The target was a protein-glutamate methylesterase family protein from Ketogulonicigenium vulgare, possibly just one domain of it.

Target sequence: MNWLRPLGLVAAMSLSPAALLAQTSIAMPGMRADPSQPVEITSETLNVNQGSQTAIFSGNVVIIQGDIRIGAQIANVSYSSVTSQITRILLEGGVTFTTPTEAAESDRATYDIGDGALVLEDNVLLTQGGLIMASDRMAADLAAGTAQLDGNVRTRLPGN

The site lay mainly along the target's strand residues V39 to N49, with A55, F57 and Y79 on other strands. Loops contributed P35 to P38, Q50, S81 and S84 to I86. No binding measurements enter this account: every structure and every effect is a prediction.

The starting design, a 93-residue minibinder: SAYKRFIRELRKRDLSDEAKEQVDELEKFLKSFTREDGKVRVRVEPNQLVKFGLFLRLFPQMYRQFLANGASPEVLRYFAEAFQELQEIIGIQ

The binder's second and third strands made backbone hydrogen bonds along the target from V39 to Q50, while its third helix reached the target's Y79 and S84. Each mutant was made from the best design so far and compared with it. All changes refer to binder residues.

## Mutant 1: R43S, L49F, R57H

Computed binding went down, and the starting design was kept. On the second strand, R43 had rested against the target's P38, whereas the short serine only grazed V39 and E40. In the third helix, F49 reached the target's V39, but H57 traded the arginine's hydrogen bond to the target's S84 for a backbone bond to Q50. The lost packing may have outweighed the new, though no change was tested alone.

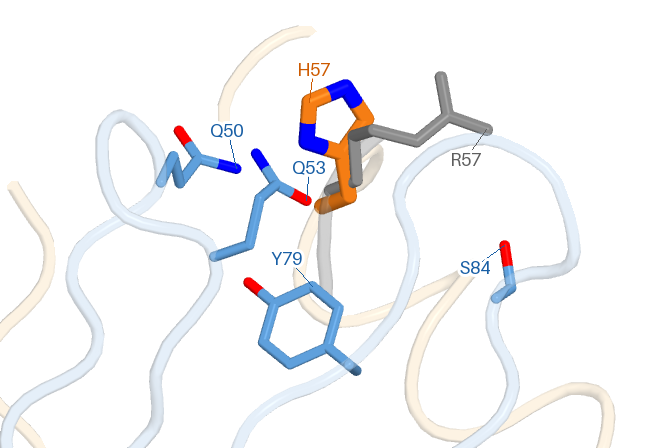
R57H near the target's Q50, Q53, Y79 and S84, with the old side chain gray, the new one orange and target residues blue. Here and below, any dashes link polar atoms that lie close in one sampled model; the text follows the consensus of the predictions, so the two can differ.

## Mutant 2: V44R, L54K, L56F

Predicted affinity was far lower, and the binder could not be placed reliably. V44 had paired its backbone with the target's V39. In the helix, L54 had touched the target's S84, and L56 had nestled against V48 and Y79. A charged arginine at the strand pairing or a rigid ring in place of L56 might each have been hard to accommodate.

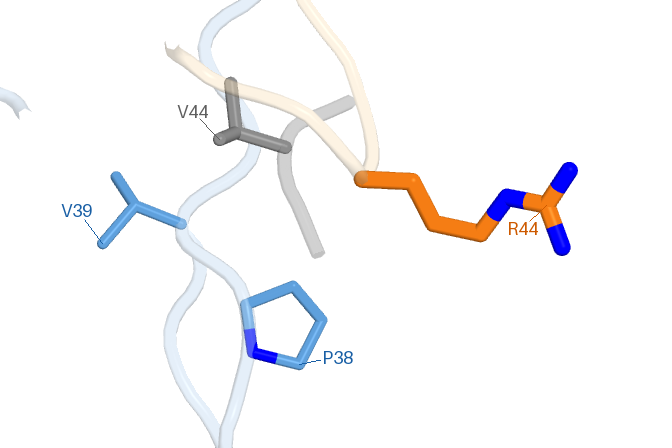
V44R beside the target's P38 and V39.

## Mutant 3: E45D, Q93L

This pair sent computed binding sharply down and left no dependable model of the complex. Loop residue E45 had only brushed the target's P38. Q93, ending the third strand, had made backbone hydrogen bonds with the target's V48 and Q50 and a further bond to N49. Leucine has no hydrogen-bonding side chain, which may have mattered, but E45D could also have contributed.

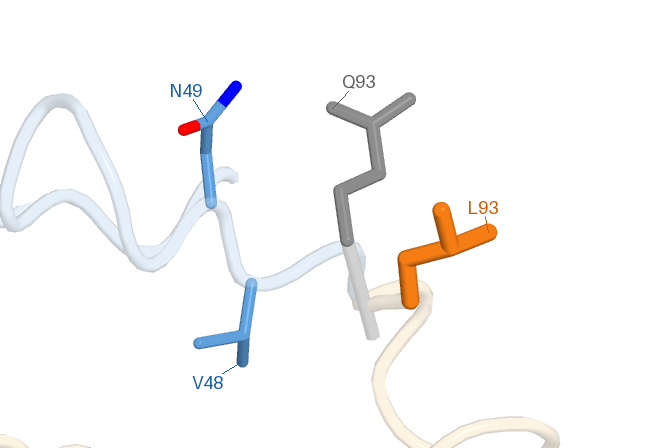
Q93L laid onto the earlier design's pose, beside the target's V48 and N49.

## Mutant 4: K39G, L56Y

Predicted affinity was much lower, with the binder's position uncertain. K39 had made little contact with the target's S43, but glycine there could have loosened the second strand. L56 again became aromatic, suggesting that the space by the target's V48 and Y79 suited a leucine better than a ring.

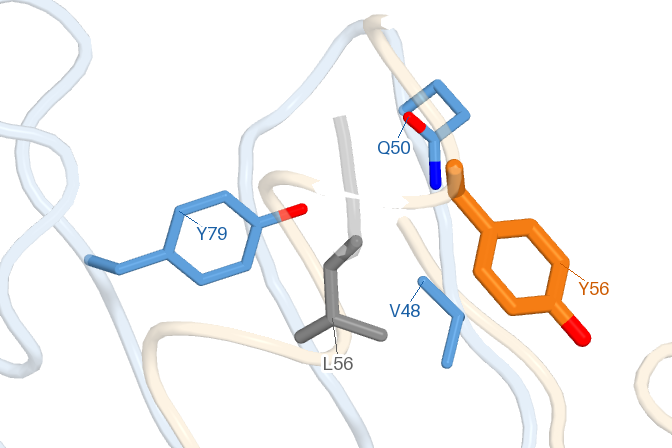
L56Y laid onto the earlier design's pose, with the target's V48, Q50 and Y79.

## Mutant 5: G53H, L54G

Computed binding went down a long way. The binder's G53 had formed a backbone hydrogen bond with the target's S84. Histidine instead bonded to the target's Q53 and leaned on Y79, while G54 had no consistent contact. The binder's L56 lost the target's Y79, and R57 lost S84. New packing by the binder's E45 and L49, against the target's P38 and I86 respectively, did not compensate. A side chain at position 53 may have displaced a helix that glycine had allowed to sit close.

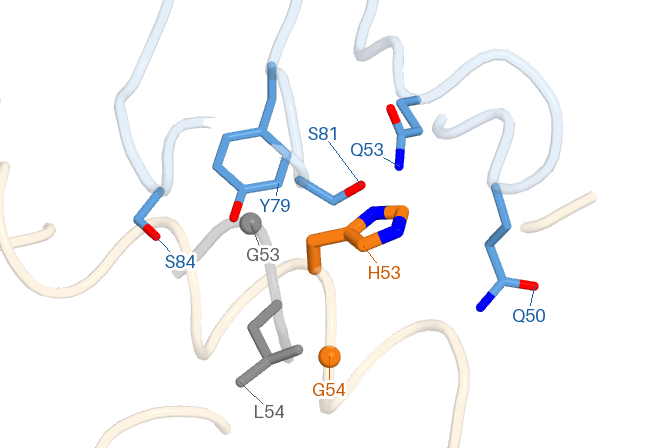
G53H and L54G with the target's Q50, Q53, Y79, S81 and S84.

## Mutant 6: E45D, G53A

Predicted affinity was far lower, and no convincing complex emerged. Alanine added only a methyl group where the binder's backbone met the target's S84, so this spot may have had no room to spare. However, E45D had also appeared in mutant 3, and shortening that loop side chain remained a possible cause.

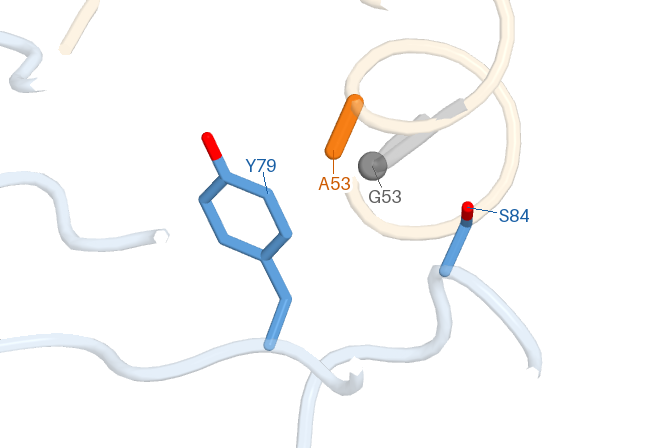
G53A laid onto the earlier design's pose, near the target's Y79 and S84.

## Mutant 7: V42L, V44L

Computed binding stayed about level, and the starting design remained the best design so far. On the second strand, L42 kept the backbone bond to the target's I41 and the packing against F57, and L44 kept the bond to V39. The binder's P46 lost touch with the target's P38. Backbone pairing does not require a particular side chain, which probably helped these slightly larger hydrophobic residues fit.

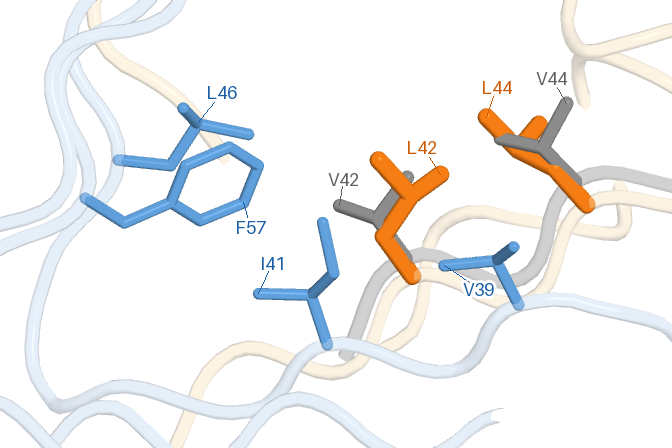
V42L and V44L with the target's V39, I41, L46 and F57.

## Mutant 8: G38R, G91Y, I92Y

Computed binding went steeply down, and the model gave no trustworthy placement. On the third strand, G91 had paired with the target's L46 and V48, and I92 had lightly touched V48 and Q50. Adjacent tyrosines may have crowded this pairing. G38, at the fringe near the target's E44, may instead have been needed for its loop's shape.

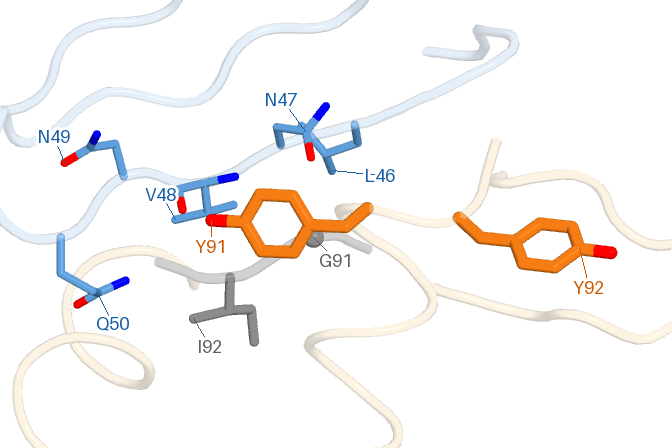
G91Y and I92Y laid onto the earlier design's pose, along the target's L46 to Q50.

## Mutant 9: F33M, P46I, G91D

Predicted affinity was again much lower, with no well-defined complex. F33, on the first strand, had covered the target's L46, and the binder's P46 had fitted against the target loop from P35 to P38. Both rings were lost, and aspartate, a poor strand former, entered the pairing at position 91. Any of these could have been responsible.

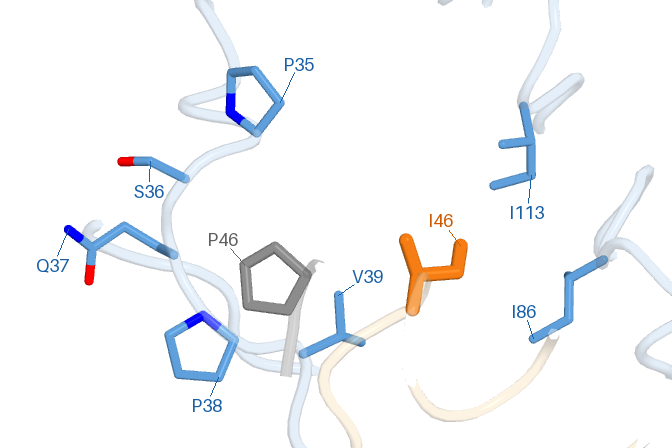
P46I laid onto the earlier design's pose, near the target's P35 to V39, I86 and I113.

## Mutant 10: V40F, G53Y, P60T

Computed binding went far down, and the binding mode was unresolved. V40 had paired with the target's S43 and tucked against T45 and L46, where phenylalanine may have been too large. P60 had hardly reached the target's Q50. Tyrosine at position 53, like histidine and alanine before it, fitted the idea that the helix had no room for a side chain there.

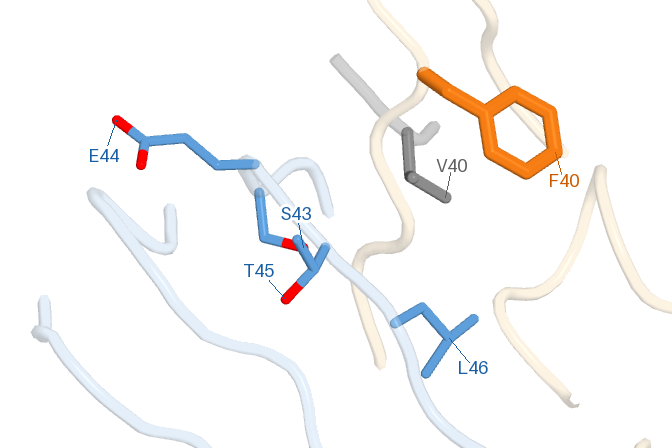
V40F laid onto the earlier design's pose, beside the target's S43 to L46.

## Mutant 11: V44L, G91K

Predicted affinity was higher, and this mutant became the best design so far. L44 kept its backbone bond to the target's V39, and K91 kept those to L46 and V48. The binder's P46 lost the target's P38, as in mutant 7, so the contacts did not explain the gain. V44L had been part of that neutral mutant, which pointed tentatively to G91K. Lysine may have steadied the strand better than glycine, without tyrosine's ring or aspartate's weak strand preference.

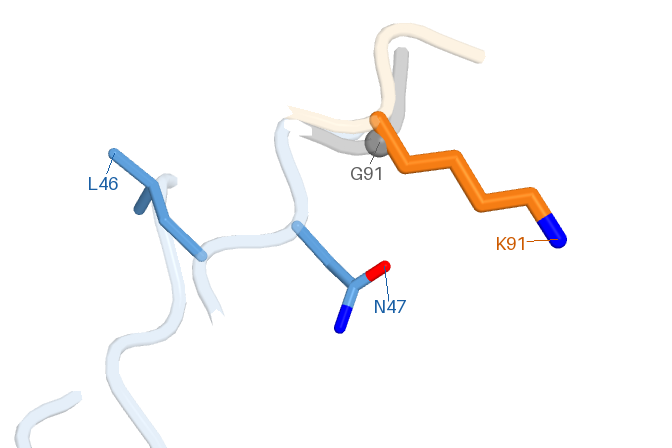
G91K beside the target's L46 and N47.

## Mutant 12: R43F, L54G, R57T

Computed binding went up, and all three changes joined V44L and G91K in the best design so far. F43 lay against the target's E40 as well as P38, plausibly giving a broader nonpolar surface than arginine. T57 gave up the hydrogen bond to the target's S84, but made a backbone bond to Q50 and packed against S81. G54 retained only a faint contact with S84, and the binder's I92 settled against the target's V48.

Smaller helix side chains may have allowed a closer fit, although credit could not be divided. L54G had also been in mutant 5, so its presence here cast more suspicion on G53H.

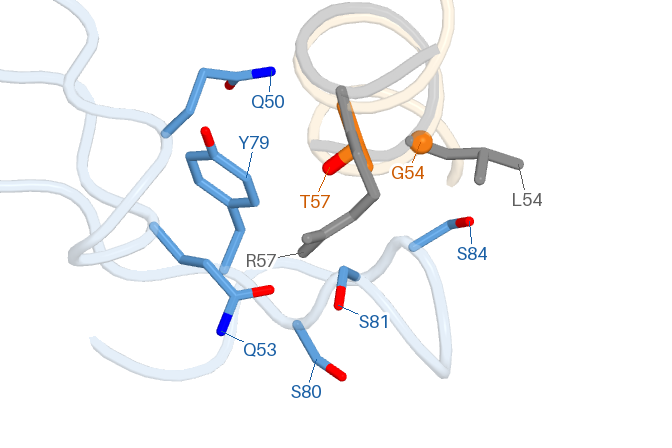
R57T and L54G with the target's Q50, Q53, Y79, S80, S81 and S84.

## Mutant 13: L49V, I90A

Predicted affinity was lower than for mutant 12. In the helix, L49 had by now come to rest on the target's I86, and valine met V39 instead. Loop residue A90 still touched the target's L46, but with less side chain than isoleucine. Less hydrophobic burial was a likely cost. Phenylalanine at position 49 had also contacted V39 in a mutant that fared worse, hinting that I86 was the better partner.

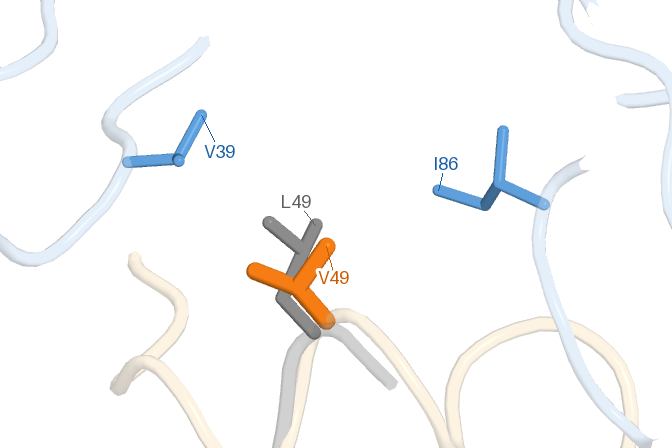
L49V between the target's V39 and I86.

## Mutant 14: R35Q, K91R, I92V

These changes took computed binding far down, leaving no reliable placement. R35, on the first strand, had only skimmed the target's E44, though glutamine removed any charge attraction. K91 had lain against the target's N47, and I92 against V48 and Q50. Although conservative, the third-strand changes may have upset a close fit.

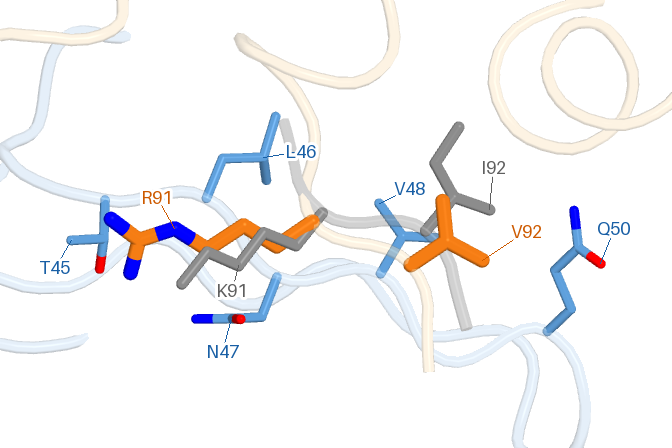
K91R and I92V with the target's T45 to V48 and Q50.

## Mutant 15: F43I, K51Y, K91R

Predicted affinity was far lower, although the binder still docked. I43 kept the target's E40 but lost P38, and helix residue Y51, like the lysine, scarcely reached S84. R91 preserved the backbone bonds and the contact with the target's N47. Elsewhere, the binder's T57 and I92 lost their packing against the target's S81 and V48, respectively. The thinner packing offered one explanation, but K91R, shared with mutant 14, could not be cleared.

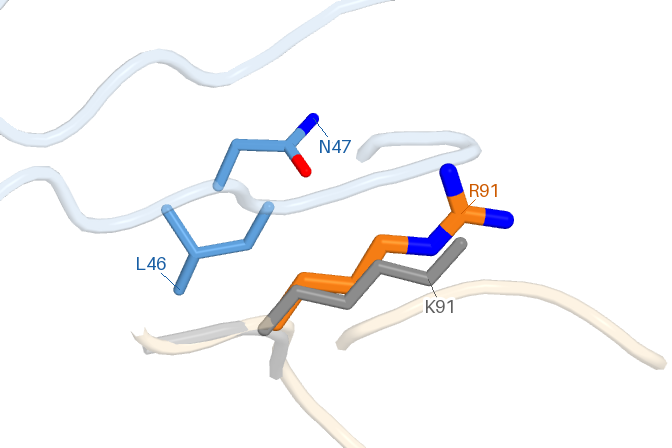
K91R beside the target's L46 and N47.

## Mutant 16: R35K, R41P, L44M

Computed binding went sharply down, and no stable arrangement was predicted. R41 had lain across the target's E40 and T42 and formed a salt bridge with E40. Proline removed the charge and probably distorted the second strand between its paired residues V40 and V42. R35K at the fringe and L44M opposite the target's V39 were chemically milder, but were not tested separately.

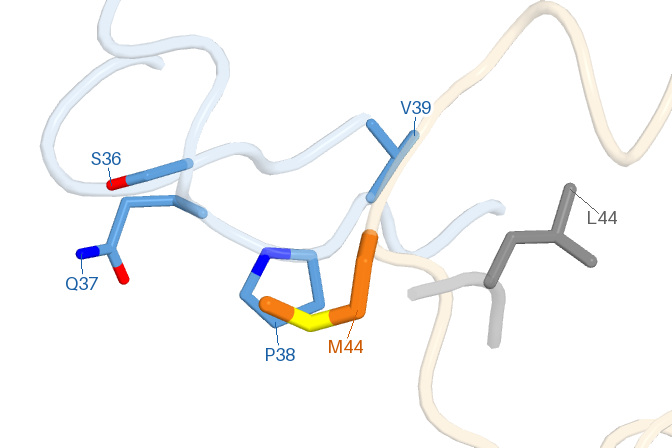
L44M laid onto the earlier design's pose, beside the target's S36 to V39.

## Mutant 17: E45L, V50I, G54Q

Predicted affinity was much lower, and the binder's placement was doubtful. All three residues had made only marginal contact, E45 with the target's P38, V50 with S84 and Q85, and G54 with S84. Those contacts did not explain so large an effect. Added bulk may have crowded the target loop, though leucine had fitted at position 54 in the starting design.

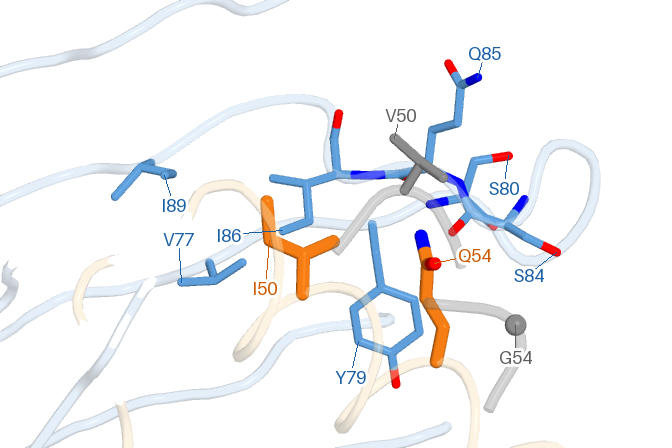
V50I and G54Q laid onto the earlier design's pose, near the target's Y79, S84, Q85 and I86.

## What the predictions favored

Mutant 12 was the best design overall, carrying R43F, V44L, L54G, R57T and G91K. Its predicted affinity was higher than that of the starting design, and its interface was modelled with confidence.

Final sequence: SAYKRFIRELRKRDLSDEAKEQVDELEKFLKSFTREDGKVRVFLEPNQLVKFGGFLTLFPQMYRQFLANGASPEVLRYFAEAFQELQEIIKIQ

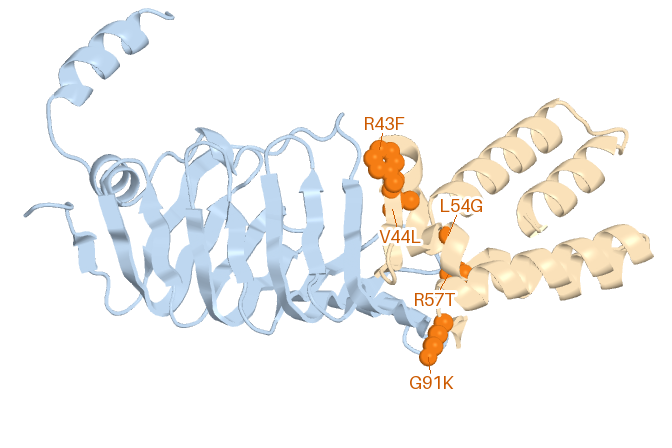
The final complex, with the target pale blue, the binder pale orange and side chains that differ from the start as orange spheres.

The predictions favored a binder that paired its backbone along the target from V39 to Q50, through binder positions 40, 42, 44 and 91 to 93. Valine suited position 40, and valine or leucine suited 42 and 44. Alongside them, the preferred binder had R41 to meet the target's E40, F43 to cover P38 and E40, and K91, I92 and Q93 on the third strand.

The favored packing put the binder's F33 and I90 on the target's L46, its L49 and F52 on I86, and its L56 on V48 and Y79. The helix did best with P46 at the target's S36 and Q37, G53 close to S84, and small residues at 54 and 57.

Since changes always came in groups, the warnings were inferences. The predictions argued against any side chain at binder position 53, rings at 56, proline in the second strand and smaller hydrophobic residues at 49 and 90. They also disfavored mutants with arginine at 44, a replacement for E45, or tyrosine, aspartate or even arginine at 91.